# Edits to a minibinder against the Phage ABA sandwich domain-containing protein

The target is the Phage ABA sandwich domain-containing protein; the sequence shown may be one domain of it.

Target: MTEELVTLETAKLLKEKGFNWKCEHLIDRNKVITKYDLPQSMSCCTEIDDESVEFLCPTLYIAQKWLRETKNLHIEIYRNACGYGYAIVKADSGTWMEDDNFKGPNDGGNWDTYEEALEAGIQEALKLI

Starting binder: SDPLEEALEQLSPEVRERLIASMADVYVESGGRAEDAARRLQAVMNEFAESGISEEELDLVFKALRLFHHIVKKLEREANQ

The two are predicted to dock like this:
Amino acid sequence: MTEELVTLETAKLLKEKGFNWKCEHLIDRNKVITKYDLPQSMSCCTEIDDESVEFLCPTLYIAQKWLRETKNLHIEIYRNACGYGYAIVKADSGTWMEDDNFKGPNDGGNWDTYEEALEAGIQEALKLI
Amino acid sequence: SDPLEEALEQLSPEVRERLIASMADVYVESGGRAEDAARRLQAVMNEFAESGISEEELDLVFKALRLFHHIVKKLEREANQ
């Protein structure tokens, strides 16, 4: 399992927003990740008592690609003296920018790693849908 | 109603019968151990993927196998209490 997979919180948001690309990994409600030899679909992530017990668990890259390709939400990661941050752009508008200069765990913004910033950007982009 | 039973009822009779037999074999062969069952269930998934059934039926088979594994996990947990 790689450190590049989405967290449970992001997997839940992806499901809520219609993410349905097949994934080799599923994450359960206890944050346990299982890798499958064959890619799994949303039909394999069933509900028991009207609650999802497992979620599609893509890589950060695949979640980013899905947002770009299906929702026209482009997440860019930048680096400055405070750390890594993100910006969200729509190609057809060209002017929509959202970043997180003051949202990260660092005092006054930004994350320590590229992957943390990317997942934060993915979560914010999902909320725009 | 029971989600596993619902998934099984949507399958053709021939696929359903094979799947039920496969799940029973997995449970016996795994000794009811969830980690062992997970590995064996992946082999069952591979067999159905190679059988030529439709993608729609294959998705139902995968769903049923996932539900079954959840049951095995629950039974293992209860046996260890």

Every structure here is a computed model, and whether an edit strengthens, weakens or preserves binding was likewise judged by computation, not measured.

## P3→E

The first parent is the starting binder itself. Its P3 sits in helix 1 and only grazes the target's E47. The edit swaps a small, rigid, uncharged residue for a flexible, negatively charged one.

This is the P3→E variant, and its predicted binding to the target is roughly on par with that of the parent. The parent stays as it was.

The new E3 makes an equally light contact, now with the target's I48. Elsewhere, the binder's D59 picks up an H-bond to S43 of the target. A likely reason for the small effect is that position 3 has little contact to lose.

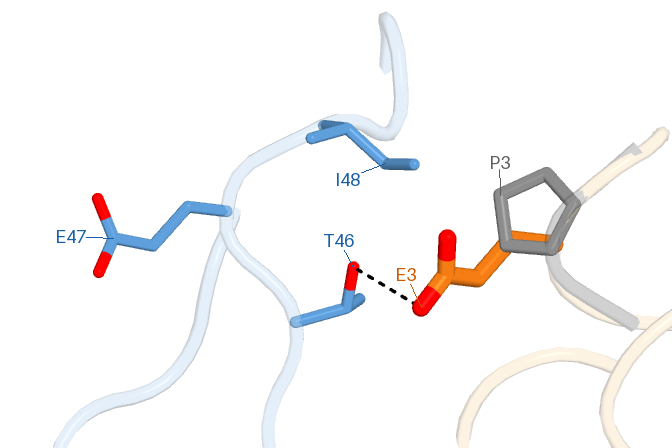
P3→E in close-up, with the old side chain in gray, the new one in orange and the target's T46, E47 and I48 in blue. Throughout, dashed lines are the polar contacts of just the one model drawn; a bond that most other predictions lack is treated as absent in the text.

## K73→R

K73 is in helix 4 of the binder. In the parent it has no lasting contact with the target. The edit keeps the positive charge and changes the group that carries it.

The binder with K73→R should bind the target about as avidly as the parent, according to the model. The parent is again unchanged.

R73 finds no lasting partner either. Like charge replaces like, at a position that is not yet engaged, so a neutral result is what one would expect.

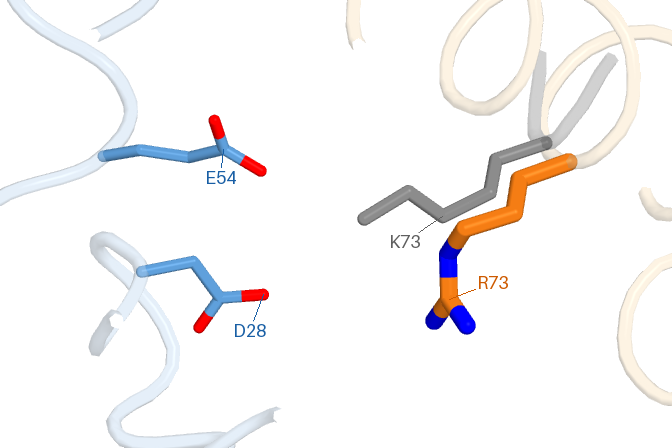
K73→R in close-up, with the target's D28 and E54.

## D59→S

D59, also in helix 4, makes an H-bond to the target's S41. Serine is shorter and uncharged, though it can still form H-bonds.

Tried D59→S; binding to the target drops, per model. The edit is not kept.

The model gives no placement of S59 that can be trusted, so its contacts cannot be compared with the old ones. The loss of the acid's charge and reach is a plausible cause.

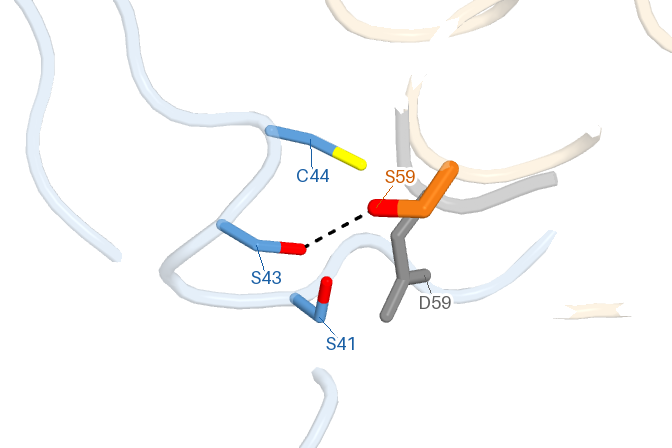
D59→S in close-up, with the target's S41, S43 and C44.

## R66→L + K73→G

Two helix 4 edits come together here. In the parent, R66 packs against the target's L26, Y36 and C44 and forms a salt bridge with E54. K73 still has no lasting contact. Leucine keeps some bulk at 66 but no charge; glycine removes the side chain at 73 altogether.

Affinity annotation (R66→L + K73→G), as computed: a large decline from the parent, which therefore stands.

Neither new residue has a reliable modelled position. Leucine cannot form the salt bridge with E54, which may well matter, but the pair was tested together and the blame cannot be divided from this variant alone.

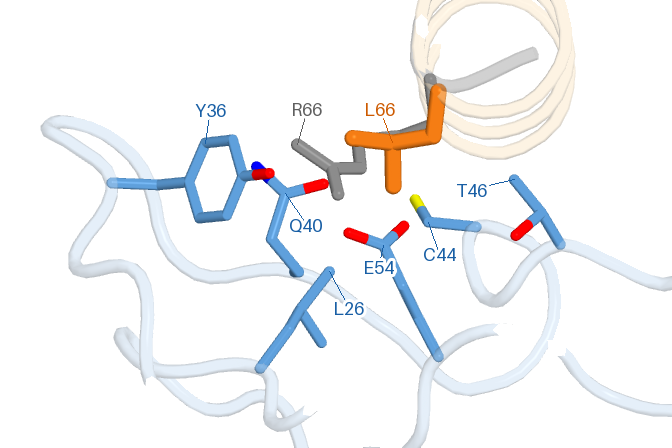
R66→L in close-up, with the target's L26, Y36, Q40, C44, T46 and E54.

## K63→E

K63 lies in helix 4 and packs against the target's S43 and C44. The edit reverses its charge from positive to negative.

This is the K63→E variant, and its binding to the target is predicted to be far weaker than that of the parent. The parent does not change.

The model does not settle on a pose for E63, so there are no new contacts to read. The inference is that a negative charge is poorly tolerated here.

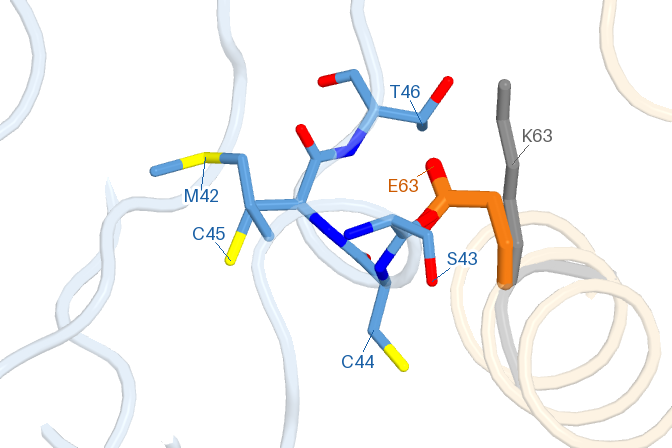
K63→E laid onto the earlier design's pose, with the target's M42, S43, C44, C45 and T46.

## M45→F

M45 is in helix 3, where it packs against the target's Y36. Phenylalanine is also hydrophobic, but it puts a stiff aromatic ring in place of a flexible chain.

The binder with M45→F should bind the target far less avidly than the parent, by the model's estimate. Methionine stays.

F45 has no dependable pose. Since both residues are hydrophobic, greasiness alone does not explain the drop; the ring's rigid shape may be what fits badly.

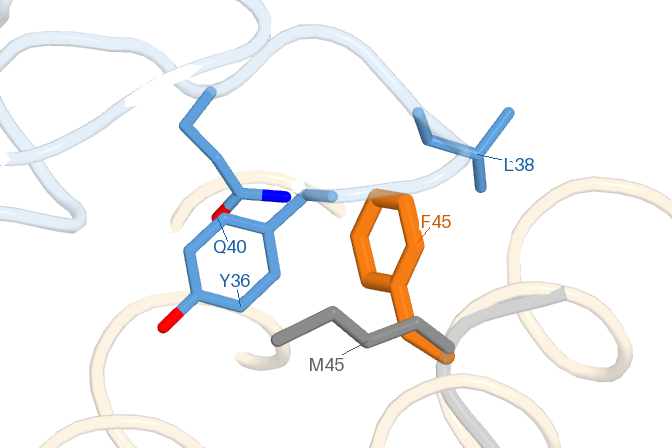
M45→F laid onto the earlier design's pose, with the target's Y36, L38 and Q40.

## N46→K + K63→A

This variant pairs a helix 3 edit with a helix 4 edit. N46 lightly touches the target's D37 and L38, and K63 packs against S43 and C44. The first edit adds a positive charge near D37; the second trims a long charged side chain to a methyl group.

Tried N46→K + K63→A; binding to the target rises, per model. Both edits are carried forward, and this variant becomes the parent.

K46 makes light contact with L38, and A63 with M42. The whole pose also shifts. The binder's P3 now packs on T46, D59 on M42 and F62 on Q40, while Q42 loses its H-bond to the backbone of K35, R66 its packing on C44, and H70 its packing on I48. The edited residues' own contacts are too slight to explain the gain, and nothing here separates one edit's share from the other's.

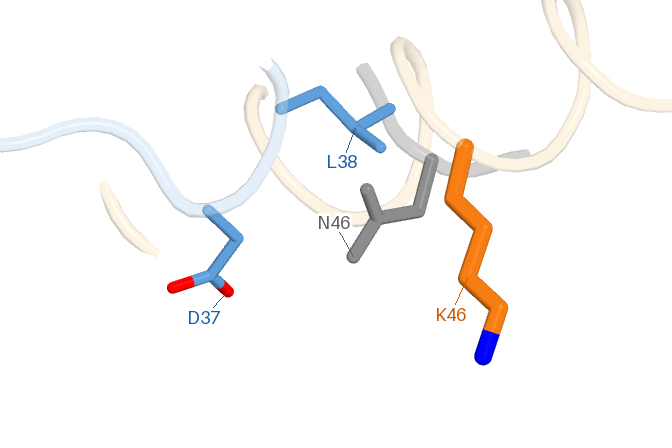
N46→K in close-up, with the target's D37 and L38.

## R66→Y

In the new parent, R66 packs on the target's L26 and Y36, makes H-bonds to Q40 and to the backbone of M42, and keeps its salt bridge with E54. Tyrosine offers an aromatic ring and a hydroxyl, but no positive charge.

Affinity annotation (R66→Y), as computed: a large decline from the parent. Arginine remains.

Y66 cannot be placed with confidence. Tyrosine could in principle still pack and form an H-bond, so the missing charge opposite E54 is the likeliest culprit.

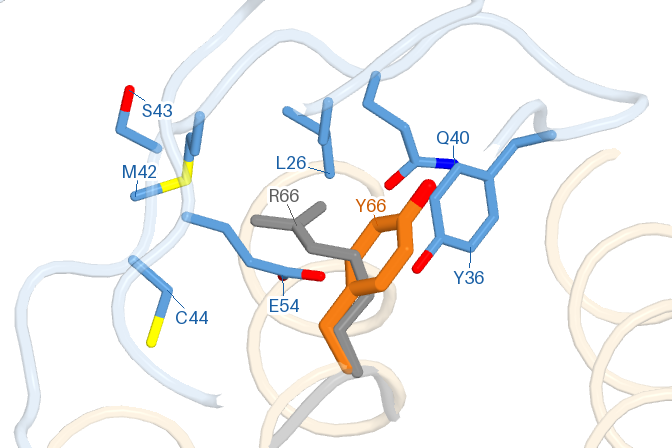
R66→Y laid onto the earlier design's pose, with the target's L26, Y36, Q40, M42, S43, C44 and E54.

## R66→W

The parent and its R66 contacts are the same as in the previous trial. Tryptophan is the largest aromatic side chain, and it too is uncharged.

This is the R66→W variant, and its predicted binding to the target is much weaker than that of the parent. The edit is dropped.

Again the model offers no trustworthy position for the new residue. Extra aromatic surface does not appear to make up for a lost positive charge.

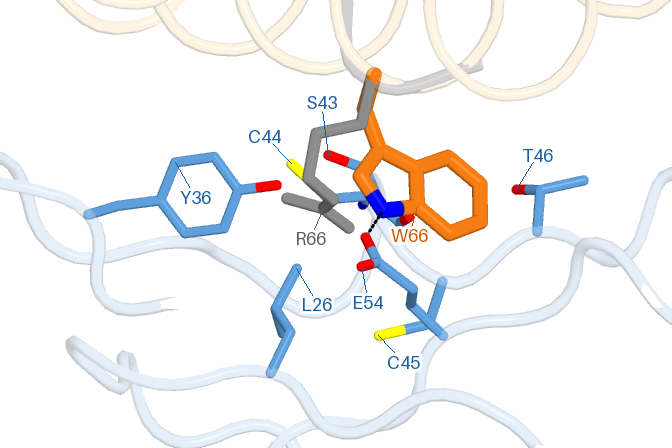
R66→W in close-up, with the target's L26, Y36, S43, C44, C45, T46 and E54.

## A49→G

A49 is in helix 3 and touches the target's L38 only lightly. Glycine removes just its methyl group.

The binder with A49→G should bind the target less avidly than the parent, on the model's reckoning. Alanine is retained.

G49 has no lasting contact with the target. So little contact was there to lose that the cause may lie within the binder: glycine tends to make helices more flexible.

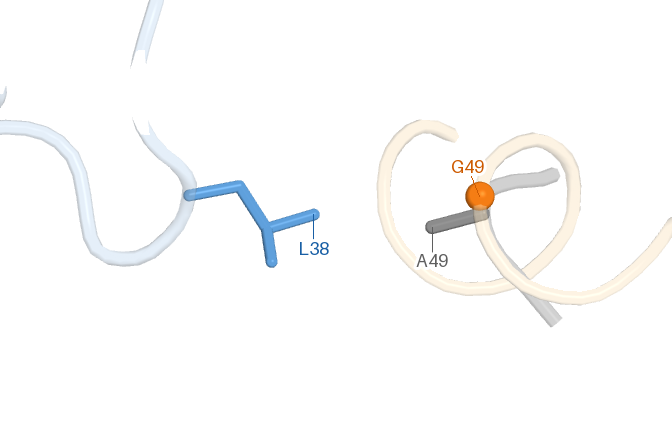
A49→G in close-up, with the target's L38.

## R66→L + L67→E

Two neighbours in helix 4 change at once. R66 has the packing, H-bonds and salt bridge described for the current parent, and L67 packs on the target's T46 and I48. One edit removes a charge; the other puts a negative charge where a hydrophobic side chain was.

Tried R66→L + L67→E; binding to the target drops sharply, per model. The parent holds.

Neither L66 nor E67 gets a believable pose. Both changes look unfavorable on polarity and charge, but this variant cannot say how much each contributes.

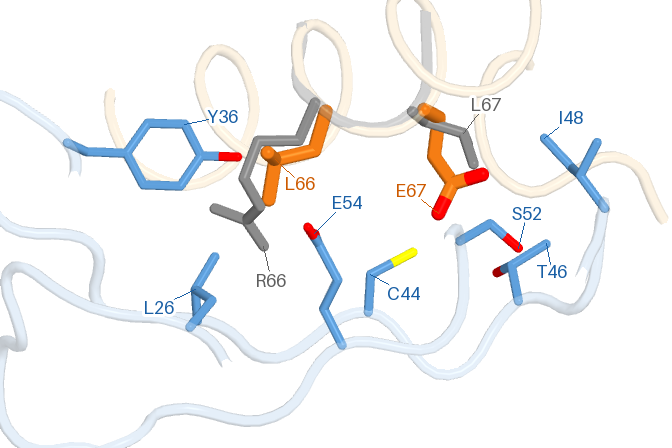
R66→L + L67→E laid onto the earlier design's pose, with the target's L26, Y36, C44, T46, I48, S52 and E54.

## M45→Y

M45 still packs on the target's Y36 from helix 3. Tyrosine brings an aromatic ring, as phenylalanine did, plus a polar hydroxyl.

Affinity annotation (M45→Y), as computed: a large decline from the parent. Methionine stays in place.

Y45 has no well-defined pose. Because phenylalanine fared just as poorly without a hydroxyl, the stiff ring is the simpler suspect.

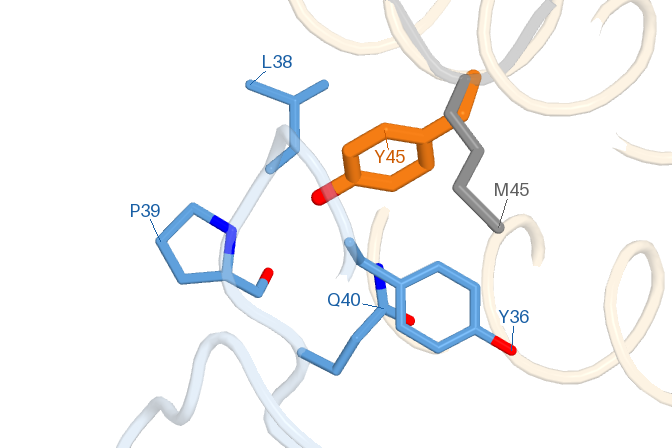
M45→Y laid onto the earlier design's pose, with the target's Y36, L38, P39 and Q40.

## Q42→N

Q42, in helix 3, packs on the target's Y36 and makes an H-bond to the backbone of D37. Asparagine carries the same amide group on a shorter side chain.

This is the Q42→N variant, and its binding to the target is predicted to be stronger than that of the parent. It becomes the new parent, carrying N42 along with K46 and A63.

N42 makes H-bonds to the backbone of both K35 and D37, and packs on Y36 and D37. The pose shifts as well: the binder's M45 gains packing on Q40, L60 gains packing on C44, and R66 gains an H-bond to the backbone of S41. In exchange, P3 loses its packing on T46, and D59 loses its H-bond to S41 and its packing on M42. The shorter amide probably suits this stretch of exposed backbone better.

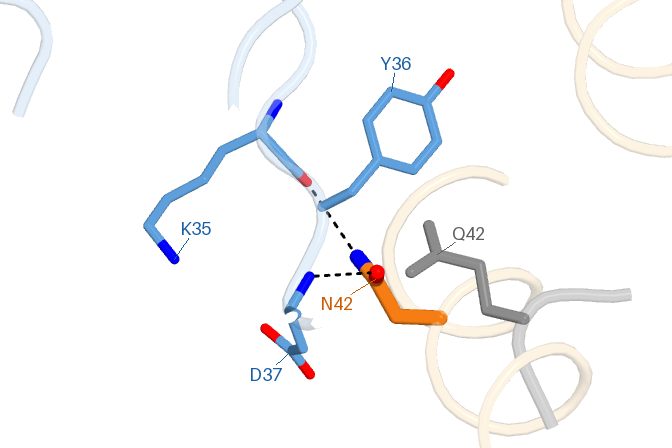
Q42→N in close-up, with the target's K35, Y36 and D37.

## R66→W on the N42 parent

The same substitution now meets a new pose. Here R66 packs on the target's L26, Y36 and E54, makes H-bonds to Q40 and to the backbone of S41, and forms the salt bridge with E54.

The binder with R66→W should bind the target far less avidly than the parent, the model suggests. R66 is kept.

W66 again lacks a pose worth interpreting. The outcome matches that on the earlier parent, which fits the idea that this site needs a positive charge.

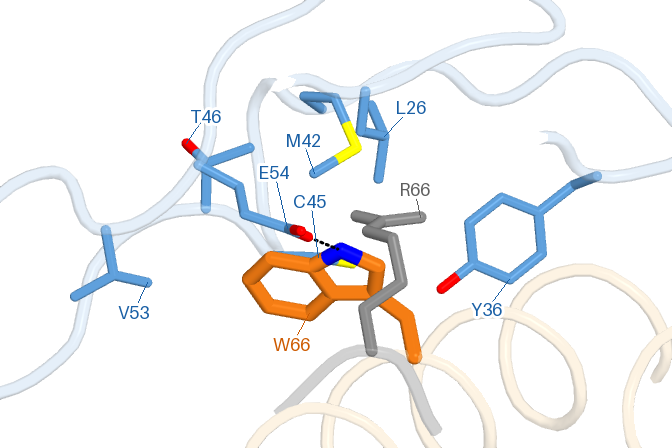
R66→W in close-up, with the target's L26, Y36, M42, C45, T46, V53 and E54.

## R66→Y on the N42 parent

R66 starts from the same contacts as in the trial just described. Tyrosine is smaller than tryptophan and has a hydroxyl that can form H-bonds.

Tried R66→Y; binding to the target falls steeply, per model. The parent is unchanged.

No reliable placement of Y66 emerges. A hydroxyl is no stand-in for a positive charge near E54, which is probably the heart of the problem.

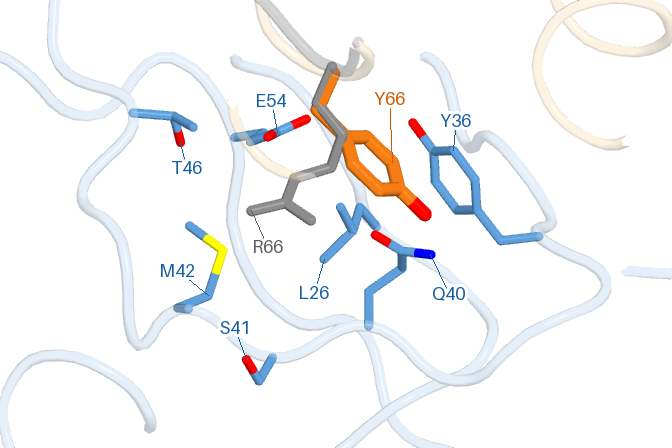
R66→Y laid onto the earlier design's pose, with the target's L26, Y36, Q40, S41, M42, T46 and E54.

## K73→Y

K73 had no lasting partner in the starting binder, but in the current parent it forms a salt bridge with the target's D28. Tyrosine replaces the charged chain with an aromatic ring.

Affinity annotation (K73→Y), as computed: a large decline from the parent. Lysine stays.

This time the new residue can be placed: Y73 just brushes the target's N30, and the salt bridge is gone. N42, over in helix 3, also loses its H-bond to the backbone of K35. Losing the charge pair with D28 is a reasonable explanation.

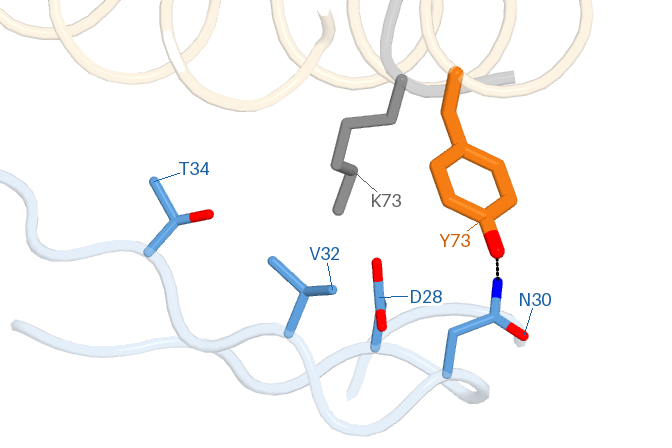
K73→Y in close-up, with the target's D28, N30, V32 and T34.

## D59→E

In the current parent, D59 makes an H-bond to the target's S43. Glutamate has the same negative charge on a longer side chain.

This is the D59→E variant, and its predicted binding to the target is stronger than that of the parent. It takes over as the best design.

E59 makes its H-bond to S41 instead of S43. One H-bond replaces another, so the contacts do not fully explain the gain; the longer reach of glutamate may help.

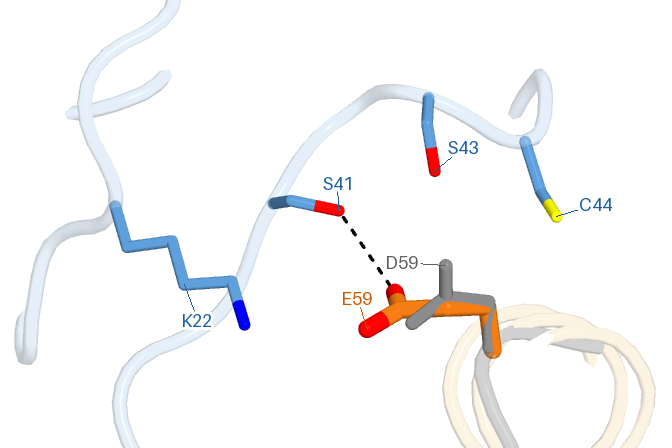
D59→E in close-up, with the target's K22, S41, S43 and C44.

## The resulting design

The best design overall is the D59→E variant. It differs from the starting binder by four edits, Q42→N + N46→K + D59→E + K63→A, and is predicted to bind far more strongly.

Final binder: SDPLEEALEQLSPEVRERLIASMADVYVESGGRAEDAARRLNAVMKEFAESGISEEELELVFAALRLFHHIVKKLEREANQ

Its modelled interface is a confident one. K46, which began with only a light touch, now forms a salt bridge with the target's D37.

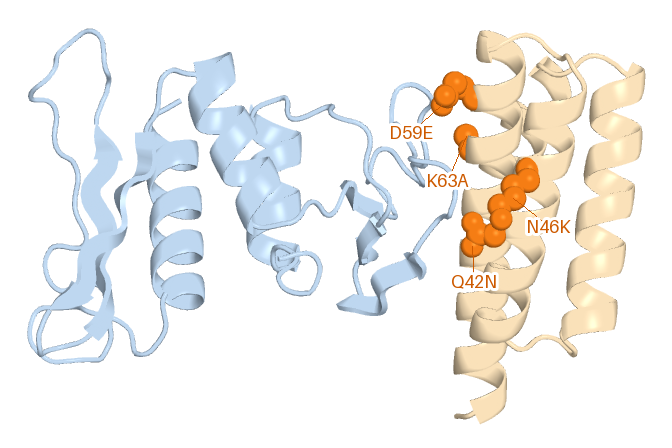
The whole final complex, with the target in pale blue, the binder in pale orange and the side chains that differ from the start as orange spheres.

## What this target wants from a binder

The predictions favor a binder that matches charge with charge and keeps its hydrophobic contacts flexible.

Position 66 carries the most. It wants arginine, which packs on the target's Y36 while pairing with E54. Tyrosine and tryptophan both fail badly on two different parents, and leucine appears only in double variants that also fail. Position 73 wants a positive charge near D28: arginine matches lysine in the starting binder, while tyrosine costs a great deal once the salt bridge has formed.

In helix 3, position 42 favors a short amide that reaches the backbone of K35 and D37. Position 45 favors flexible methionine against Y36, and aromatic rings are best avoided. Position 49 prefers alanine to glycine. Lysine at 46 suits the acidic D37, though its benefit was never separated from that of alanine at 63.

Position 59 wants an acid near S41 and S43, with glutamate favored over aspartate and serine worse than aspartate. At position 63, avoid a negative charge; small, neutral alanine is acceptable, at least alongside K46. Position 3 tolerates change, at least in the starting binder.

Some contacts remain untested. The salt bridge from E55 to the target's K22, and the packing of L60 and F62 on C44 and L38, look worth keeping, but no edit probed them. L67, which packs on T46, was changed only together with R66, so its own importance is still open.